# Side-chain replacements in a minibinder against cyclic pyranopterin monophosphate synthase

The target was cyclic pyranopterin monophosphate synthase from Rhodospirillum rubrum.

Target sequence: MTDPAPATADGLTHFDTAGNAVMVDVSAKDETERVAVAGGCVEMAPATLRAIIERGLKKGDVLSVAQLAGIMGAKRTPDLIPLCHPLALTKVAVELTPDPDHDRVVITATCALRGRTGVEMEALTAVAVAGLTVYDMCKAVDKGMRLTDIRLLSKTGGKSGTWTAS

Starting binder sequence: GRVRFRGDDPDEASRSLLPFAASVASYLPDTSPAERVLRELLRLIREGRVEAAEEALSRLADQAARTLPEEDREAIFAKMRELNLTYEP

Predicted starting complex, target first:
């Protein structure tokens, strides 16, 4: 059993000693259950949020399309983030929740696998793609929407154990 | 098998069919066949073609039934019941 690839002197793990960009070697890591949760928001005009909510009471709702897009995005993460390992996720869940008190849609993504590397990039990508999909579907009425606060909320598993955002 | 929406209002079908599709997709490791079905499903629902959407989703449900471990299959079919859907072999 060997440690993960060593970080360079500045703590970065995606460079070798010659300075080339590399994927982190995880062959020596244990297979464990690994879960990551990411979050983010799409901030918008109050009228835009009302339109999303009212359409969701009818057919063709924005949030269901964005949910599917986020799931597809998580599974496409190694195609988008060049040094991420291809992974067989066992779970990808994306939830989009209207928050009328703050004029936004709140997005949460949970990714899980049993394997040798964490899934935080997959969770972050799911949030980003879901948010972009909300933007795309509503941009005719609100070009000023903002994707904000995209961040890791928690991760579990692996040698480092549990991390939770404050 | 055949996925069917059991509610009275066809406008409500999209609120059931899409989240169920998301649930199945969350468990499948190979995304290419599922992505094709999901794109077809989105188009059919947008066009109001609920029966065709049920047929497309049935193909995805059949793949899940054939390929997933029993625990994951049970979770997916529990979600189906929550969404007022049935799966008939």
């Amino acid at each position: 059993m060997t440690d993960p690839a060593p970080a360079t002197a500045d703590g970065l793990t995606h460079f070798d000693t010659a300075g080339n960009a590399v994927m982190v070697d995880v062959s020596a890591k244990d297979e464990t259950e690994r879960v990551a949760v990411a979050g983010g928001c799409v901030e918008m005009a109050p009228a835009t949020l009302r339109a999303i909510i009212e359409r969701g009471l009818k057919k063709g709702d924005v949030l269901s399309v964005a949910q599917l897009a986020g799931i597809m995005g998580a599974k496409r993460t190694p195609d988008l983030i060049p040094l991420c390992h291809p992974l067989a996720l066992t779970k990808v869940a994306v939830e989009l929740t209207p928050d009328p008190d703050h004029d936004r849609v709140v997005i949460t993504a949970t990714c899980a696998l049993r394997g040798r590397t964490g899934v935080e990039m997959e969770a972050l990508t799911a949030v980003a793609v879901a948010g972009l999909t909300v933007y795309d579907m509503c941009k005719a009425v609100d070009k000023g929407m903002r994707l904000t606060d995209i961040r890791l909320l928690s991760k579990t598993g692996g040698k480092s154990g549990t991390w939770t955002a404050s | 098998g055949r996925v069917r929406f059991r509610g009275d209002d066809p406008d409500e079908a999209s609120r059931s069919l899409l989240p169920f599709a998301a649930s199945v997709a969350s468990y499948l490791p190979d995304t290419s066949p599922a992505e094709r079905v999901l794109r077809e499903l989105l188009r059919l629902i947008r066009e109001g073609r609920v029966e065709a959407a049920e047929e497309a989703l049935s193909r995805l449900a059949d793949q899940a039934a054939r390929t997933l471990p029993e625990e994951d299959r049970e979770a997916i079919f529990a979600k189906m019941r929550e969404l007022n859907l049935t799966y008939e072999p």

Every structure and binding outcome described here was predicted by computation, and none was measured.

## Helices 1 and 2 against the target's helical surface

Trial 1 introduced A21Y into helix 1 of the binder, and the predicted effect was negative. The alanine had only grazed target L68, and with tyrosine the binder could not be placed reliably on the target. The aromatic ring may have been too large for this edge of the interface. The starting design remained the baseline.

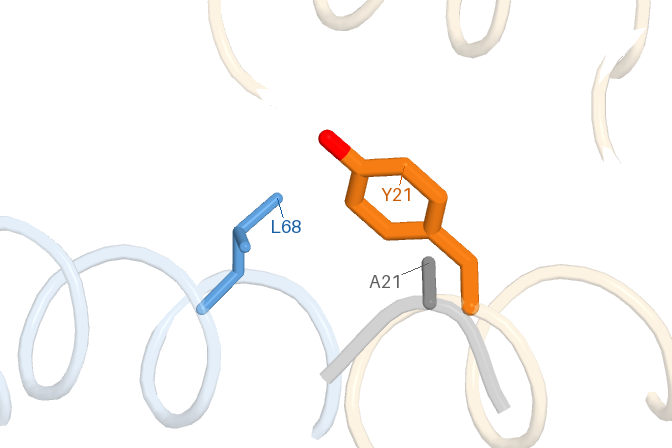
The A21Y replacement beside target L68, with the old side chain in gray, the new one in orange and target residues in blue. The close-ups each come from a single predicted structure, whose polar contacts are dashed; the text goes by what most predictions agree on, which may be fewer bonds.

Trial 2 combined A22S/I45V and came out far ahead in the prediction. In helix 1, A22 had rested against target Q67 and L68, whereas serine rested against Q67 alone. Position 45, in helix 2, made no consistent target contact with either side chain. Elsewhere, binder R15 gained packing and a backbone hydrogen bond at target K58, binder L18 reached target V65, and binder S26 lost its packing on target V92. These shifts suggested that helix 1 had settled differently, but the gain could not be assigned to either replacement. Both entered the baseline.

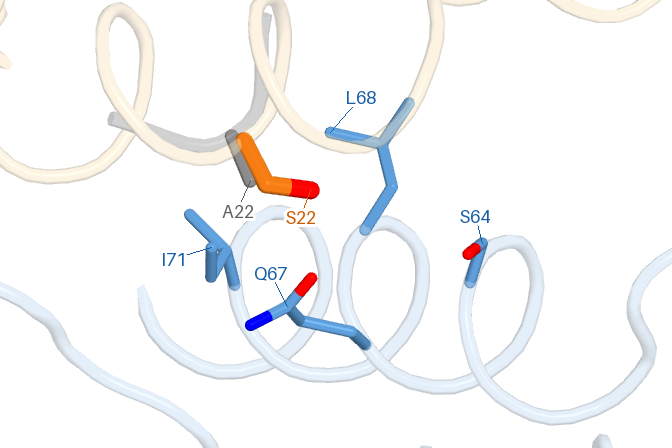
The A22S replacement with target S64, Q67, L68 and I71.

Trial 3 made S22M/R39L, giving a design expected to be a much weaker binder. Binder S22 had lain against target Q67, while R39 in helix 2 had packed on target M72, close to the like charge of target R76. The variant had no dependable bound arrangement. Methionine may have crowded a site suited to small residues, or leucine may have been a poor substitute for the long arginine, but the two effects could not be separated.

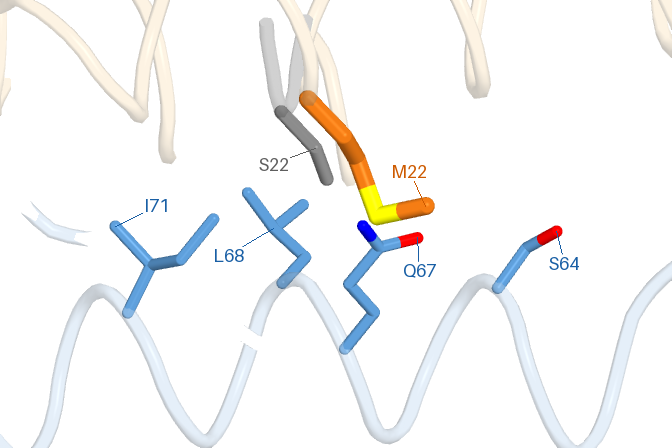
The S22M replacement with target S64, Q67, L68 and I71.

In trial 4, L42F fell far behind the baseline in the prediction. The leucine, in helix 2, had packed against target L68, and phenylalanine left the binder's placement uncertain. Since both residues are hydrophobic, the likely difficulty was shape: a rigid, flat ring may not fit where a branched aliphatic chain did.

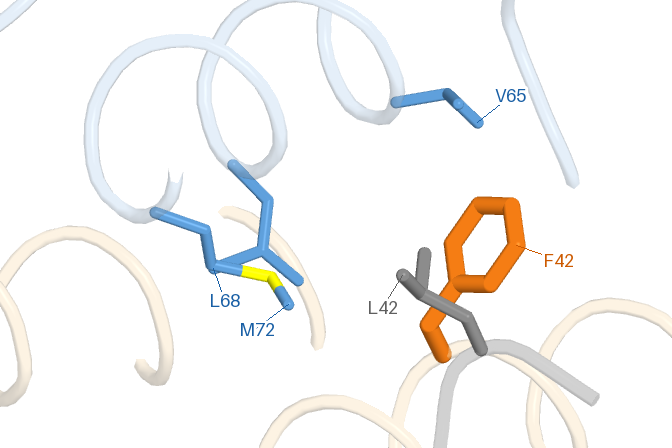
The L42F replacement with target V65, L68 and M72.

## The binder's loop and its flanking helices

Trial 5 paired R15L/L28D, and the predicted effect was strongly negative. In helix 1, R15 had hydrogen-bonded to the backbone of target K58 and packed on K58 and K59. Leucine, whose side chain cannot form hydrogen bonds, lay against target G56, L57 and D61 instead. In the loop following helix 1, position 28 kept its backbone hydrogen bond to target K75, and binder E35 gained packing on target R76. Either the lost arginine contacts or the new charge in the loop could have been responsible. Neither replacement was kept.

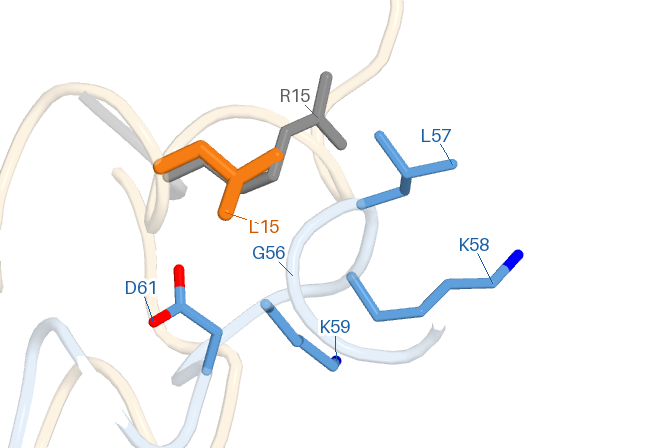
The R15L replacement with target G56, L57, K58, K59 and D61.

With L38N in trial 6, the design was expected to be a much weaker binder. L38, in helix 2, had packed on target L68 and M72, and no trustworthy complex emerged with asparagine. An amide facing these nonpolar side chains would probably give up its hydrogen bonds to water without finding new partners.

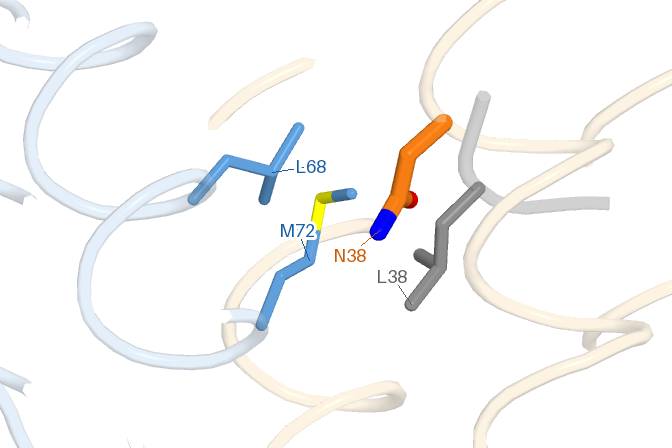
The L38N replacement with target L68 and M72.

Trial 7 placed D30S in the loop and came out ahead in the prediction. Aspartate had only packed against target K75. Serine kept that contact, packed on target L89, and hydrogen-bonded to the backbone of target L87 and L89. Its own backbone also paired with that of L89, and the neighbouring binder T31 came to rest on target A88. A small, neutral hydroxyl side chain plausibly let the two loops approach more closely than a carboxylate had. D30S joined the baseline.

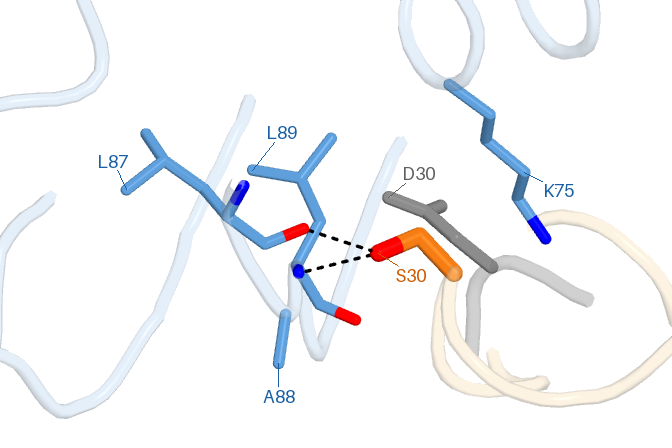
The D30S replacement with target K75, L87, A88 and L89.

Trial 8 tested L28K in the same loop, with a strongly negative predicted effect. The backbone hydrogen bond from position 28 to target K75 survived. However, binder Y27 lost its packing on target K91, and binder S30 lost its hydrogen bond to target L87 and its backbone pairing with L89. The leucine may therefore have helped hold the loop in shape. That reading also fitted the oppositely charged L28D of trial 5, although that replacement had not been tested alone.

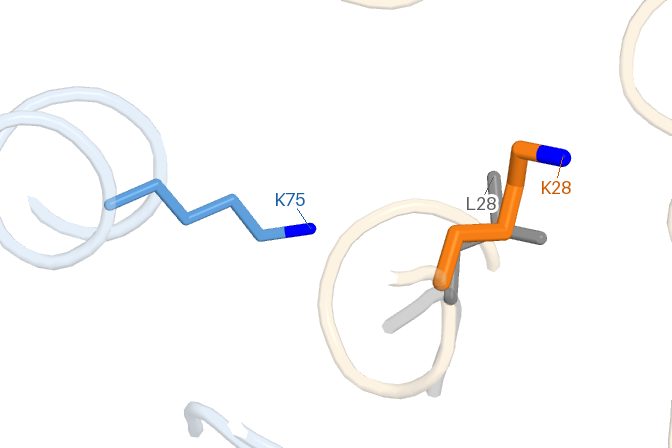
The L28K replacement beside target K75.

In trial 9, L38V came out far behind in the prediction. Valine still touched target L68 and M72, and binder E35 gained packing on M72, but contacts were lost between binder L18 and target V65 and between binder T31 and target A88. The shorter, β-branched side chain, which is also less favourable in a helix, may have altered how the binder sat. Together with L38N, this suggested that the position needed both the nonpolar character and the shape of leucine.

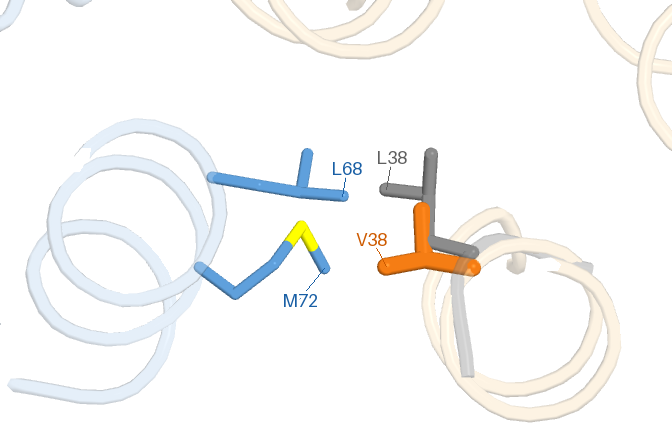
The L38V replacement with target L68 and M72.

## Helix 1 near target S64 and K75

Trial 10 introduced P19D, and the design was expected to be a stronger binder. Proline had made only marginal contact with target S64 and Q67. Aspartate hydrogen-bonded to S64, and binder S22 gained a hydrogen bond to the backbone of target L68. Besides adding a polar contact, the replacement removed a proline, which lacks a backbone NH and can distort a helix. This trial alone could not show which change mattered. P19D was carried into the baseline.

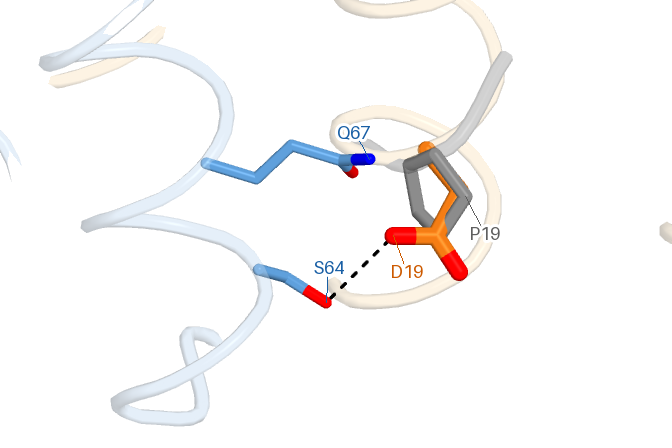
The P19D replacement with target S64 and Q67.

For A25M/S58G in trial 11, the predicted effect was negative. Position 25, in helix 1, retained its backbone hydrogen bond to target K75, and methionine added packing on that lysine. Binder A21 gained contact with target L68, while binder S30 lost its packing on K75. Position 58, in helix 3, had no lasting target contact before or after. Methionine may have disturbed the loop around K75, or glycine may have destabilised helix 3. Neither was isolated, and both were dropped.

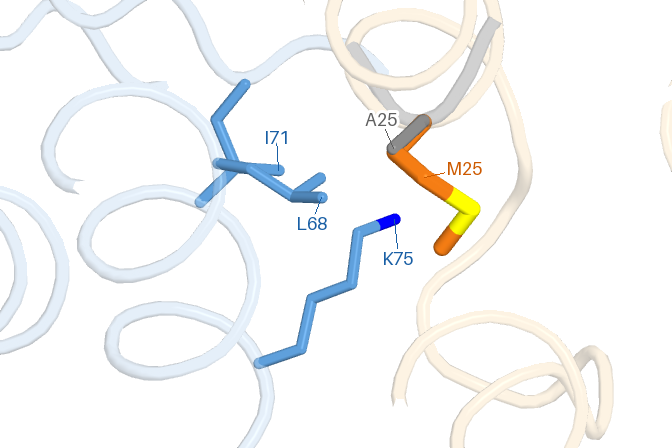
The A25M replacement with target L68, I71 and K75.

Trial 12 made D19I and came out about level with the baseline in the prediction. Isoleucine gave up the hydrogen bond to target S64 and only brushed S64 and Q67. That bond thus appeared dispensable, making the removal of proline the likelier source of the gain in trial 10. The baseline kept aspartate.

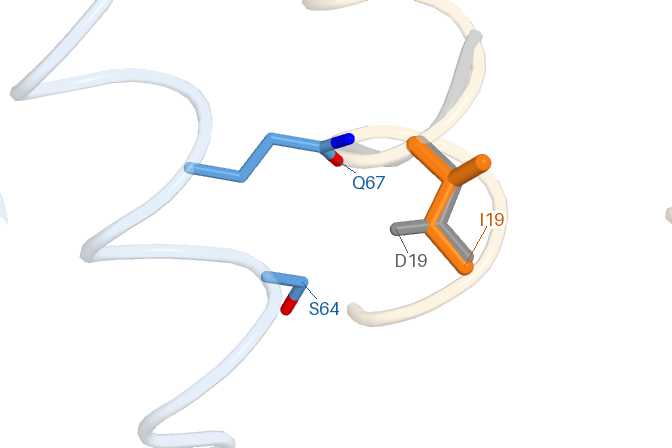
The D19I replacement with target S64 and Q67.

## Charged positions on the binder's helices

Trial 13 changed helix 2 with E35V, which was expected to make a much weaker binder. The glutamate had packed on target R76 and formed a salt bridge with it. Valine touched target K75 instead, and binder S22 lost its hydrogen bond to the backbone of target L68. A short, uncharged side chain could not pair with the arginine, which probably explained much of the loss.

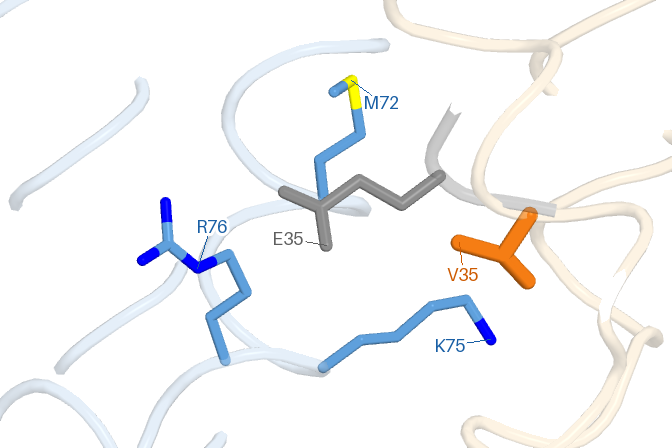
The E35V replacement with target M72, K75 and R76.

The predicted effect of R81E in trial 14 was roughly neutral. Neither arginine nor glutamate at this helix 4 position engaged the target consistently, so the charge reversal presumably lay too far from the interface to matter. The baseline was unchanged.

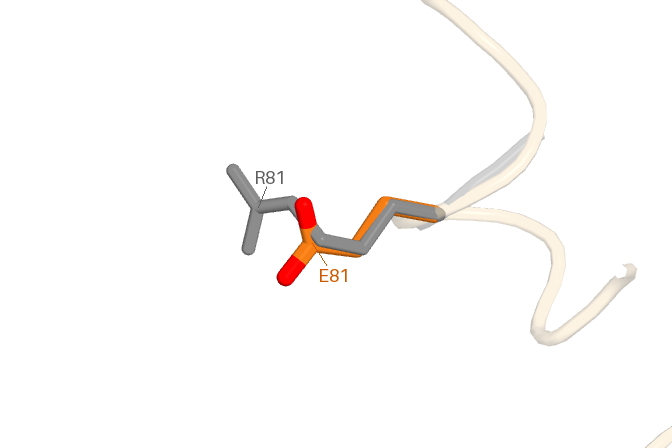
The R81E replacement, with no target residue near enough to be drawn.

In trial 15, D19N finished about even with the baseline in the prediction. Asparagine preserved the hydrogen bond to target S64 without the negative charge. Acidic, neutral polar and hydrophobic residues had thus performed similarly here, consistent with proline having been the limitation. Aspartate was retained.

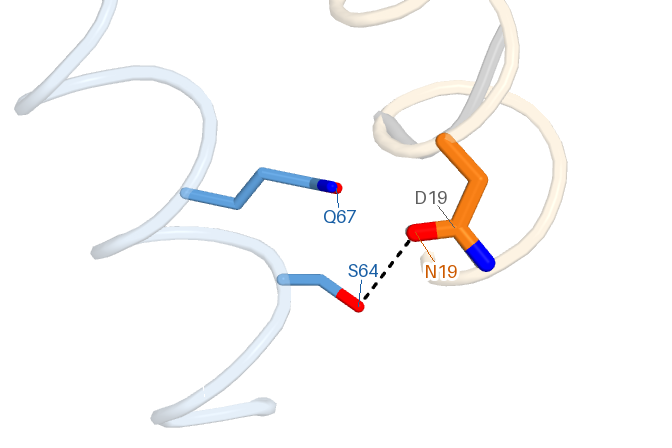
The D19N replacement with target S64 and Q67.

## The resulting design and the target's preferences

The best design was the baseline established in trial 10, carrying P19D/A22S/D30S/I45V. It came out far ahead of the starting design in the prediction, and its interface was modelled with confidence.

Final binder sequence: GRVRFRGDDPDEASRSLLDFASSVASYLPSTSPAERVLRELLRLVREGRVEAAEEALSRLADQAARTLPEEDREAIFAKMRELNLTYEP

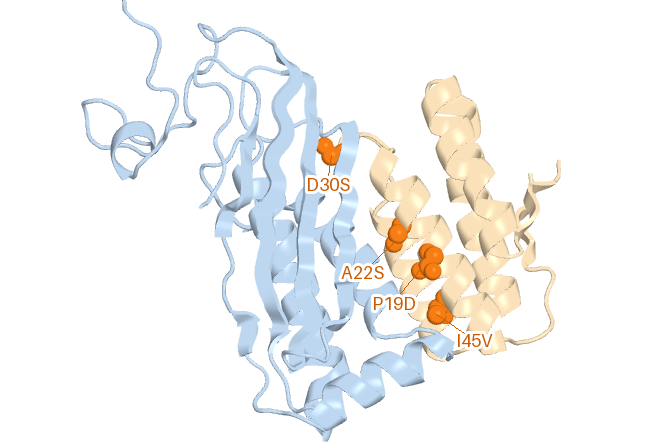
The whole final complex, with the target in pale blue, the binder in pale orange and the side chains that differ from the start as orange spheres.

The predictions favoured leucines at binder positions 38 and 42 against target L68 and M72, alongside a glutamate at 35 paired with target R76. Along helix 1, binder R15 lay against target D61, L18 covered target S64 and V65, and a small serine at 22 fitted beside target Q67 and L68. Binder position 19 accepted aspartate, asparagine or isoleucine about equally, with proline less favoured.

Around the loop, the favoured interface relied heavily on backbone hydrogen bonds: binder A25 and L28 with target K75, binder S26 with target V92, and binder S30 with target L87 and L89. Serine at 30 and leucine at 28 appeared to support this arrangement, with binder Y27 and T31 packing on target K91 and A88.

The predictions argued against aromatic bulk at binder positions 21 and 42, a polar or shorter residue at 38, lysine at 28 and loss of the carboxylate at 35. Methionine at 22 or 25, leucine at 15 or 39, aspartate at 28 and glycine at 58 were disfavoured only in paired replacements, so their individual effects remained uncertain.